Minibinder substitutions against a HEPN domain-containing protein

How does a small helical protein grip a surface where lysines, acidic groups and small polar side chains are mixed in with a few aromatic rings? Covering a polar group costs it its water, so a binder has to offer a partner in return, while rings and the carbon stems of lysines call for nonpolar company. That is the problem posed by this largely helical site on a HEPN domain-containing protein from the Bacteroidota/Chlorobiota group. Every structure and every effect on binding described here is computed, and none is measured.

The target sequence is: MTNSKRDLVNYRLARAHETFDDAQLLADNNKWNSAINRLYYAAFYAVSALIISKNLDSHTHNGVKTKFSELFIKTGKVDKEQGKIYSQLFTWRQKGDYDDLFDFDRETVFPYIEKVKALIAEVAKLIQ

The starting binder, 79 residues long, is: MSKEEQEKLIKEFEEVIEFGEKFGWSVEDMAIHMLMILWYNGYDNLDEKYDEAKEKLKKKESVEEVYKAAKELLKKINQ

Folding the sequences together gives this model.
């Protein structure tokens, strides 16, 4: 991995962790729609960093999801549970963007805080 | 799987179509999304390899054809 690519990967991982911290803060303040959005983007930045670290490229949210699923989940390089978590967040982000009246609650969002933390940790290990 | 669970997965296929059309996904991308739904929900019950089914679905010319093929795979999973 080139030095400039390593810098980009590390930047995307840093964005993942920062975005996760934002999600935690929003959840602590009962802002569930915003928290689930930040959880998705935290996961997205981490998975995007993984894709870049393997000399792959994807410029769209859908492209990142399909590459993550096909190249890391289906192949067993990442635990299948992480694929389920990412796919669910992807769908909820799409619903949130599509349906302005869609409301998330604590019961739905709260369990995903630890799940996304674990996903980011697993992805970061694969980058190292 | 129960009839209720099968109906839930069919609704998930329909959501893939709805979002794909709304956000400009290709027919190929919609096929991959439906196959991943099947992957998580019993695809390993089938003799046909996932990659072979994927190539067949990716070559469909319309989302309607992909949807029909995904439903046929779901039926086979439940045999």
């Amino acid at each position: 991995m080139t030095n400039s690519k390593r810098d980009l990967v590390n930047y995307r991982l840093a964005r993942a962790h920062e975005t996760f911290d934002d999600a935690q803060l929003l959840a602590d303040n009962n802002k569930w729609n915003s928290a689930i959005n930040r959880l998705y983007y935290a996961a997205f930045y981490a998975v995007s960093a993984l894709i870049i670290s393997k000399n792959l490229d994807s410029h769209t949210h859908n492209g990142v999801k399909t590459k993550f699923s096909e190249l890391f989940i289906k192949t067993g390089k990442v635990d299948k549970e992480q694929g389920k978590i990412y796919s669910q967040l992807f769908t909820w982000r799409q619903k949130g963007d599509y349906d302005d009246l869609f409301d998330f609650d604590r019961e739905t969002v709260f369990p995903y805080i630890e799940k996304v933390k674990a996903l980011i940790a697993e992805v970061a290990k694969l980058i190292q | 799987m129960s009839k209720e669970e099968q109906e839930k997965l069919i609704k998930e296929f329909e959501e893939v179509i709805e979002f794909g059309e709304k956000f400009g996904w290709s027919v190929e991308d919609m096929a991959i999304h439906m196959l991943m739904i099947l992957w998580y929900n019993g695809y390993d019950n089938l003799d046909e390899k996932y990659d072979e089914a994927k190539e067949k679905l990716k070559k469909k010319e319309s989302v309607e054809e992909v949807y029909k093929a995904a439903k046929e795979l779901l039926k086979k999973i439940n045999q």

Each mutant is made from the best design so far, the incumbent, and compared with it. Substitutions are always in the binder.

Mutant 1 combines W to M at position 25, Y to F at position 50 and K to R at position 54. Loop residue W25 rests against target N62 and F90. On helix 3, Y50 hydrogen bonds to target E70 and touches target K74, while K54 forms a salt bridge with the same glutamate. The mutant is predicted to bind more weakly, and its placement on the target is uncertain. Losing the indole or the hydroxyl could matter, but this result cannot separate the substitutions.

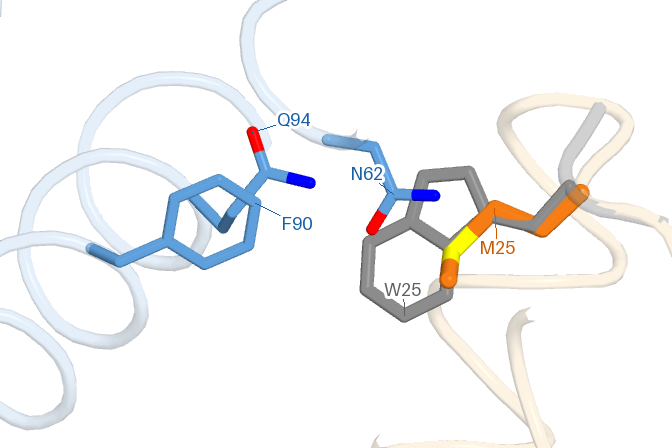
W to M at position 25, overlaid on the incumbent's pose, with the old side chain gray, the new one orange and target N62, F90 and Q94 blue. In every panel, a dashed line is a polar contact in that particular model; a bond that most other predictions lack is treated as absent in the text.

Mutant 2 is H to F at position 33, on helix 2, where the histidine hydrogen bonds to target N62 and K65 and lies against that lysine. The predicted effect is negative. No reliable binding mode emerges, so one can only infer that the starting design depends on hydrogen bonds that a phenyl ring cannot make.

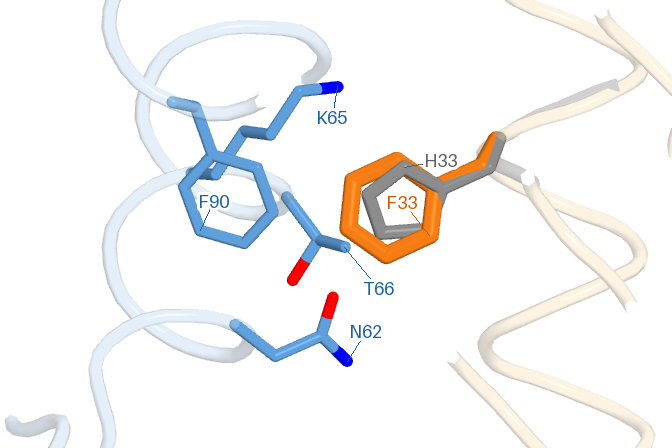
H to F at position 33, overlaid on the incumbent's pose near target N62, K65, T66 and F90.

Mutant 3 takes Y to F at position 50 alone, removing the hydroxyl that bonds to target E70 and keeping the ring that meets target K74. This is predicted to be deleterious, and the complex is poorly defined. Since the side chains differ only by that hydroxyl, its bond to the carboxylate probably helps seat the binder.

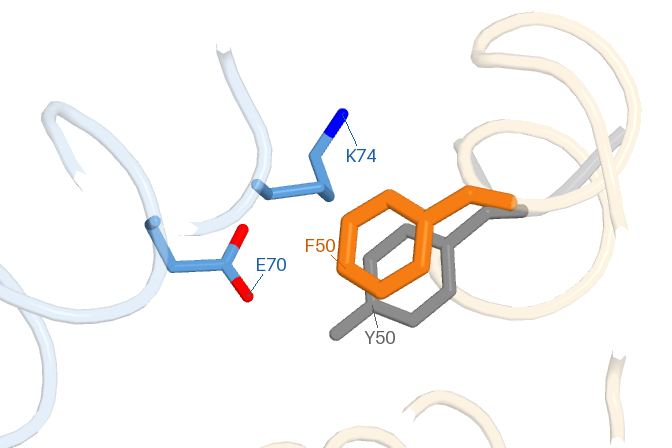
Y to F at position 50, superimposed on the incumbent's pose beside target E70 and K74.

Mutant 4 carries Y to E at position 40. This helix 2 tyrosine lies across target I73, K80, G83 and K84. Binding is predicted to weaken, with no trustworthy arrangement to inspect. A glutamate might seem suited to nearby lysines, but the patch probably wants a broad ring over their stems, the isoleucine and the glycine.

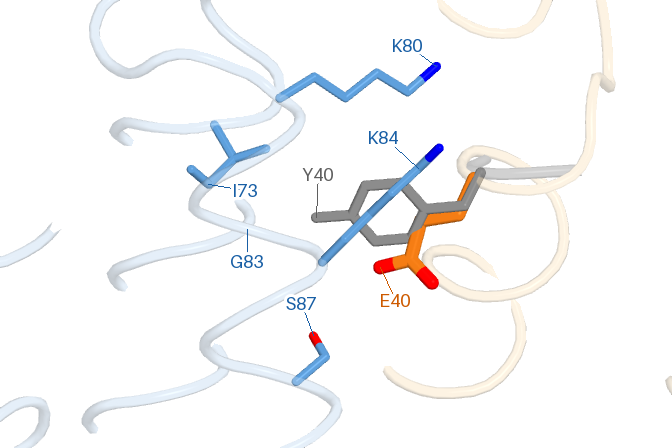
Y to E at position 40, overlaid on the incumbent's pose among target I73, K80, G83 and K84.

Mutant 5 revisits the histidine that bonds to target N62 and K65, with H to L at position 33. It is predicted to bind more weakly and cannot be placed with confidence. Leucine, like phenylalanine, has no polar side-chain atoms, which again suggests that those bonds matter in the starting design.

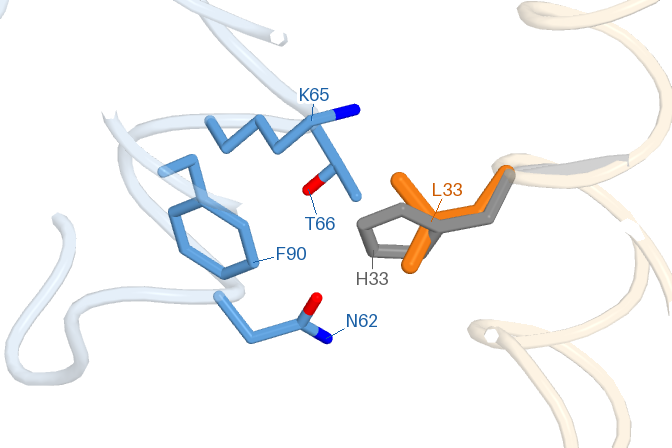
H to L at position 33, laid over the incumbent's pose with target N62, K65, T66 and F90.

Mutant 6 has K to I at position 22, I to N at position 32 and Y to L at position 40. K22, on helix 1, touches target Y98; I32, on helix 2, touches target T66 and E70; and Y40 covers the patch around target I73 and G83. The combined predicted effect is negative, and the new contacts are uncertain. Reduced nonpolar coverage at position 32 or 40 is plausible, though no single substitution can be blamed.

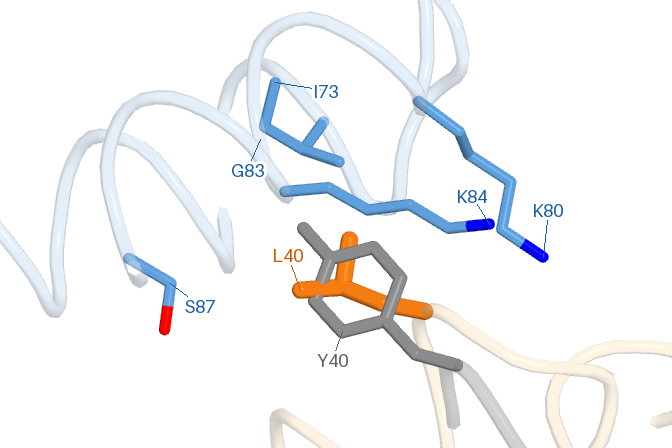
Y to L at position 40, with target I73, K80, G83 and K84.

Mutant 7 isolates K to R at position 54, the salt bridge partner of target E70. The substitution is predicted to be neutral, so the incumbent keeps its lysine. Arginine preserves the bridge and also leans against the glutamate, suggesting that either positive side chain serves and the extra contact adds little.

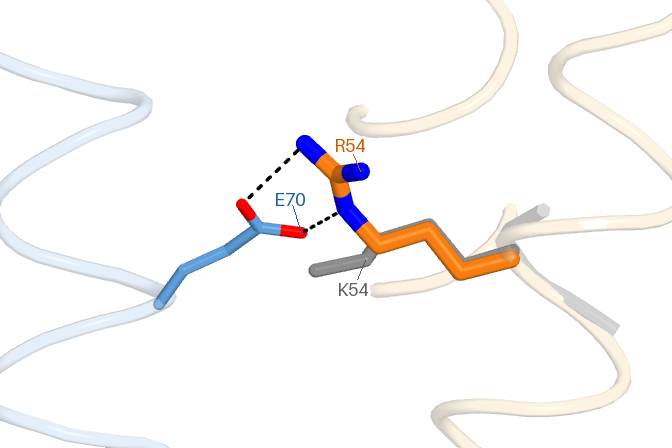
K to R at position 54, beside target E70.

In mutant 8 the substitution is D to Q at position 29, a helix 2 aspartate that touches and hydrogen bonds to target N62. Weaker binding is predicted, without a dependable model of the interface. Glutamine can also hydrogen bond, but it is longer and uncharged, so reach or charge may be the issue.

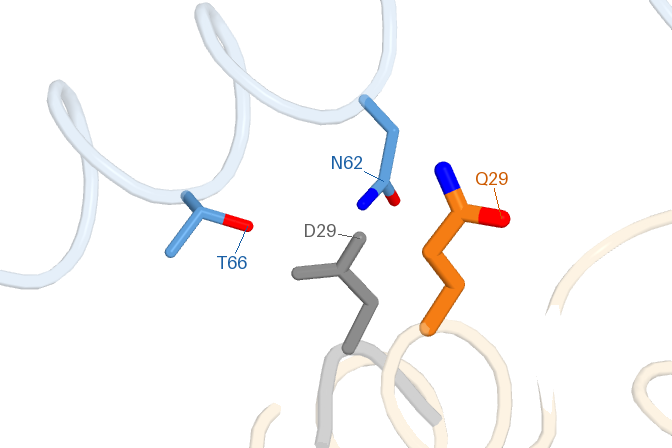
D to Q at position 29, near target N62 and T66.

Mutant 9, I to V at position 32, removes one carbon from the side chain resting on target T66 and E70. It is predicted to be deleterious. The binder's position is left in doubt, but valine may be too short to fill the space against the target helix.

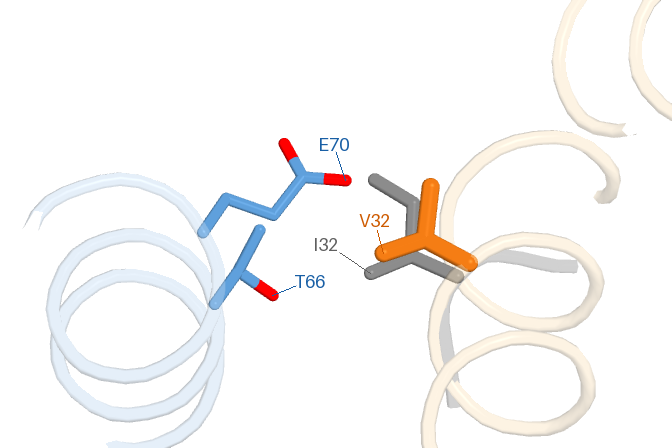
I to V at position 32, facing target T66 and E70.

Mutant 10 is F to K at position 19, where a helix 1 ring nestles against target Q94, K95 and Y98. The predicted effect is negative, and no convincing complex forms in the model. The likely cost is lost aromatic packing, along with a positive charge placed next to a target lysine.

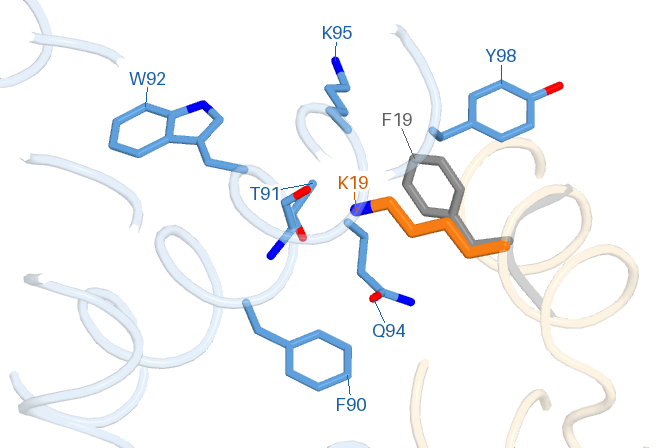
F to K at position 19, overlaid on the incumbent's pose near target Q94, K95 and Y98.

Mutant 11 makes the substitution M to L at position 36, on helix 2, where methionine contacts target S69. It is predicted to bind more tightly and becomes the incumbent. Leucine still contacts the serine, and binder Y40 now touches and hydrogen bonds to it, while binder I32 loses contact with target E70. The shorter, less flexible leucine may let the helix settle so that the tyrosine, one turn away, reaches the serine.

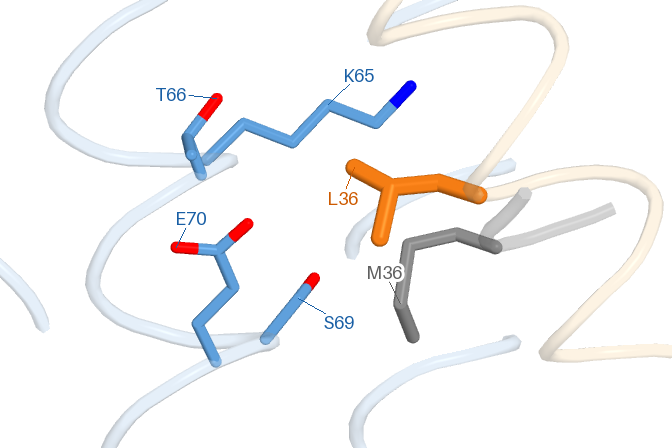
M to L at position 36, with target K65, T66, S69 and E70.

Mutant 12 brings together V to I at position 27 in helix 2, K to E at position 56 in helix 3 and E to K at position 61 in a loop. None of these residues consistently touches the target. The set is predicted to be beneficial, and all three are carried forward. The new side chains make no lasting target contact either, so the interface does not explain the gain. An effect on the binder's own packing or charge distribution is possible.

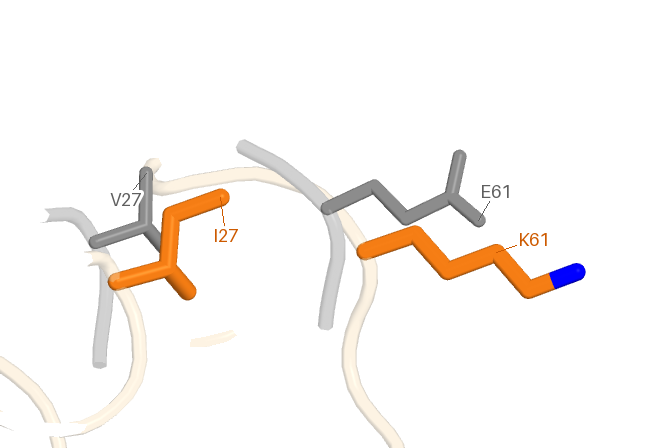
V to I at position 27 and E to K at position 61, with no target residue near enough to draw.

Mutant 13 is Y to E at position 50. In the incumbent this tyrosine hydrogen bonds to target E70 and lies against both it and target K74. The mutant is predicted to bind much more weakly, with no well-defined placement. Glutamate removes the ring and the hydrogen bond donor, and probably sets one negative charge against another.

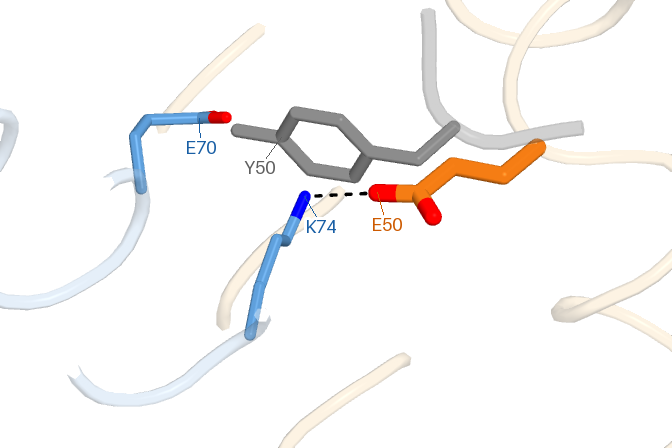
Y to E at position 50, beside target E70 and K74.

Mutant 14 combines E to W at position 15, L to D at position 36 and D to I at position 47. E15, on helix 1, forms a salt bridge with target K95, L36 sits on target S69, and D47, on helix 3, only grazes target K74. The predicted effect is strongly negative, and the bound geometry is unresolved. Burying an aspartate and losing the salt bridge are both reasonable suspects, but neither is tested alone.

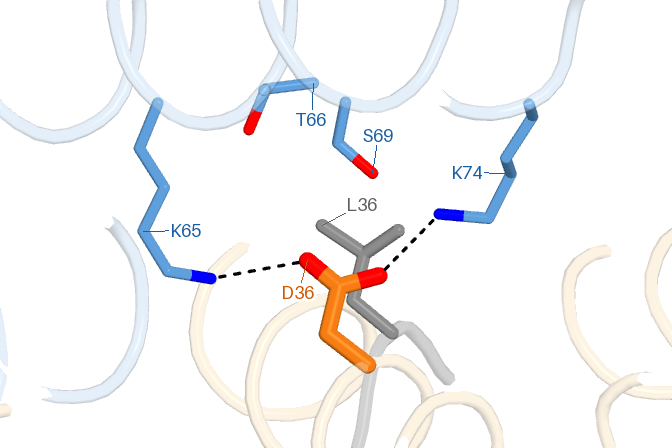
L to D at position 36, with target K65, T66, S69 and K74.

Mutant 15 alters helix 2 with D to N at position 29, H to I at position 33 and W to F at position 39. D29 bonds to target N62, and H33 bonds to target N62 and K65 while also touching target F90. W39 lies against target I73, K74 and K80, with a backbone hydrogen bond to the last. The combination is predicted to be highly deleterious and gives no credible pose. Altered polar pairing and a smaller ring may each contribute.

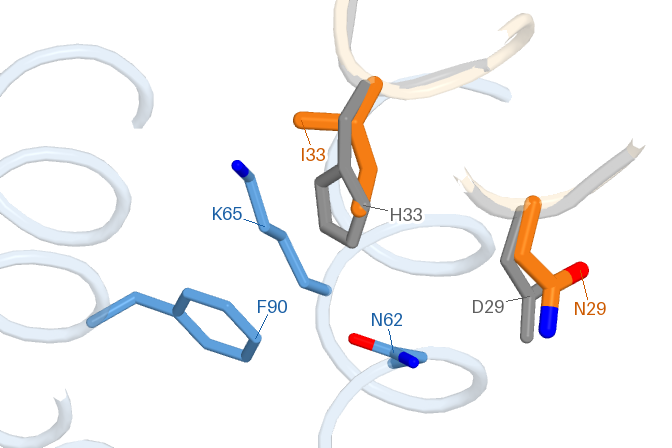
H to I at position 33 and D to N at position 29, overlaid on the incumbent's pose near target N62, K65 and F90.

Mutant 16 repeats H to F at position 33 on the present incumbent, whose histidine bonds to target N62 and K65 and fits against both, as well as target F90. Tighter binding is predicted, and this becomes the incumbent. Phenylalanine keeps those neighbours without the hydrogen bonds, and binder E18 regains the contact and hydrogen bond with target Y98 that it has in the starting design.

The same substitution is predicted to be deleterious in mutant 2, so the background matters. Perhaps the substitutions from mutants 11 and 12 seat the binder well enough that ring packing against target F90 and the stem of target K65 outweighs the lost bonds. Which of them makes the difference is unknown.

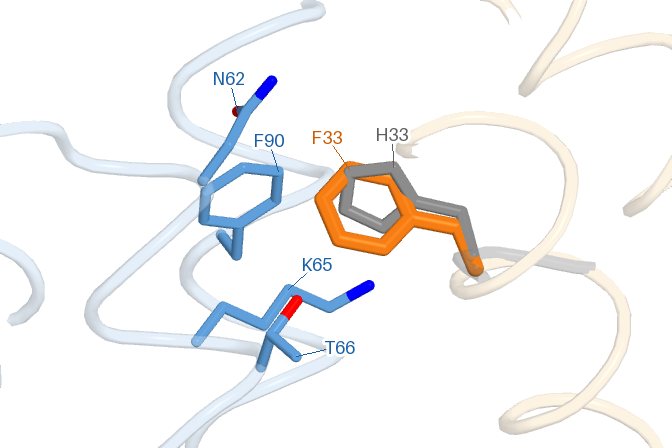
H to F at position 33, among target N62, K65, T66 and F90.

Mutant 17 has F to K at position 19, F to G at position 33 and Y to I at position 50. F19 meets target Q94, K95 and Y98; F33 meets target N62, K65 and F90; and Y50 meets target E70 and K74. Far weaker binding is predicted, and no contacts can be assigned reliably. Removing a ring from each of these helices probably strips away much of the packing, and glycine may also loosen helix 2.

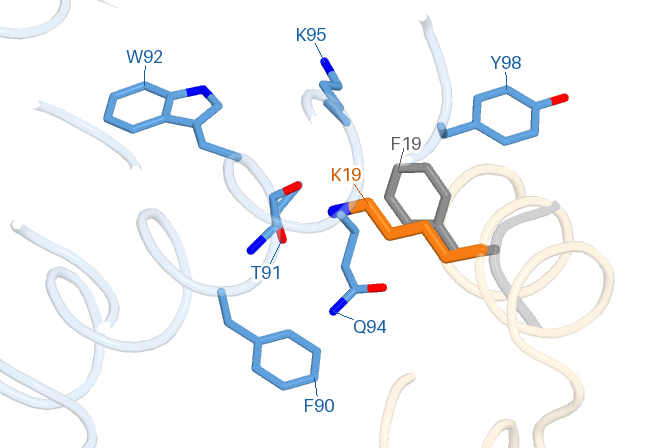
F to K at position 19, superimposed on the incumbent's pose by target Q94, K95 and Y98.

Mutant 18 is W to Y at position 39, where tryptophan covers target I73, K74 and K80. The predicted effect is neutral, and the incumbent stays. Tyrosine keeps the lysine contacts and the backbone bond to target K80 but no longer reaches the isoleucine. Elsewhere, binder D51 gains a salt bridge with target K74 and binder K54 settles against target E70, which may compensate.

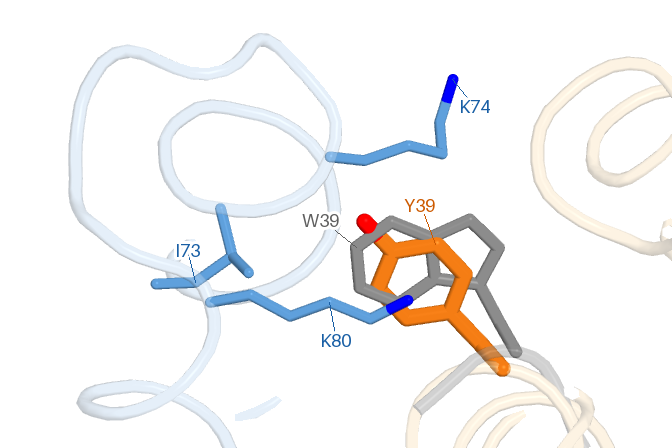
W to Y at position 39, with target I73, K74 and K80.

Mutant 19 is W to F at position 25, the loop residue now touching target N62, F90 and Q94. It is predicted to bind much more weakly. Phenylalanine retains the contacts with target N62 and Q94 but loses target F90, which suggests that it takes the larger indole to span this patch.

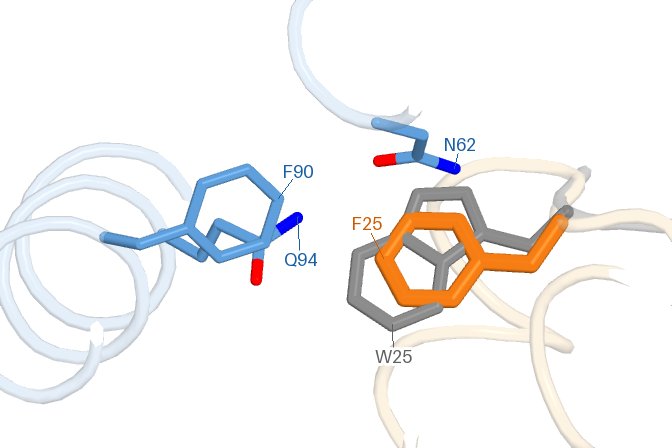
W to F at position 25, near target N62, F90 and Q94.

The best design overall is mutant 16, which is predicted to bind much more tightly than the start and has a confidently modelled interface. It carries V to I at position 27, H to F at position 33, M to L at position 36, K to E at position 56 and E to K at position 61.

Its sequence is: MSKEEQEKLIKEFEEVIEFGEKFGWSIEDMAIFMLLILWYNGYDNLDEKYDEAKEELKKKKSVEEVYKAAKELLKKINQ

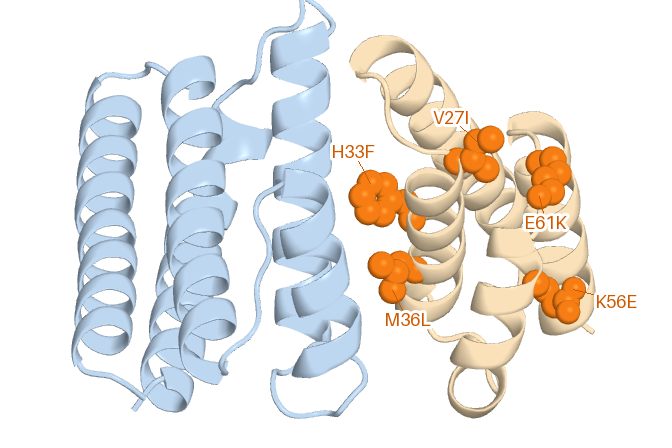
The whole final complex, with the target pale blue, the binder pale orange and the side chains that differ from the start as orange spheres.

For this target, the predictions favor a binder with aromatic rings spread along the site: phenylalanine at position 19 against target Q94, K95 and Y98, tryptophan at 25 reaching target F90, tryptophan or tyrosine at 39 over target K74 and K80, and tyrosine at 40 between target S69 and K84. Between the rings they favor isoleucine at 32 and leucine at 36. Phenylalanine is preferred at 33 in the background carrying the substitutions at 27, 36, 56 and 61, whereas the starting design does better with histidine.

The predictions also favor keeping specific polar partners: aspartate at 29 for target N62, and a tyrosine hydroxyl at 50 with lysine or arginine at 54 for target E70. They argue against replacing the rings at 19, 40 or 50 with charged side chains, and against trimming positions 25, 32 or 50, even by substitutions that look conservative.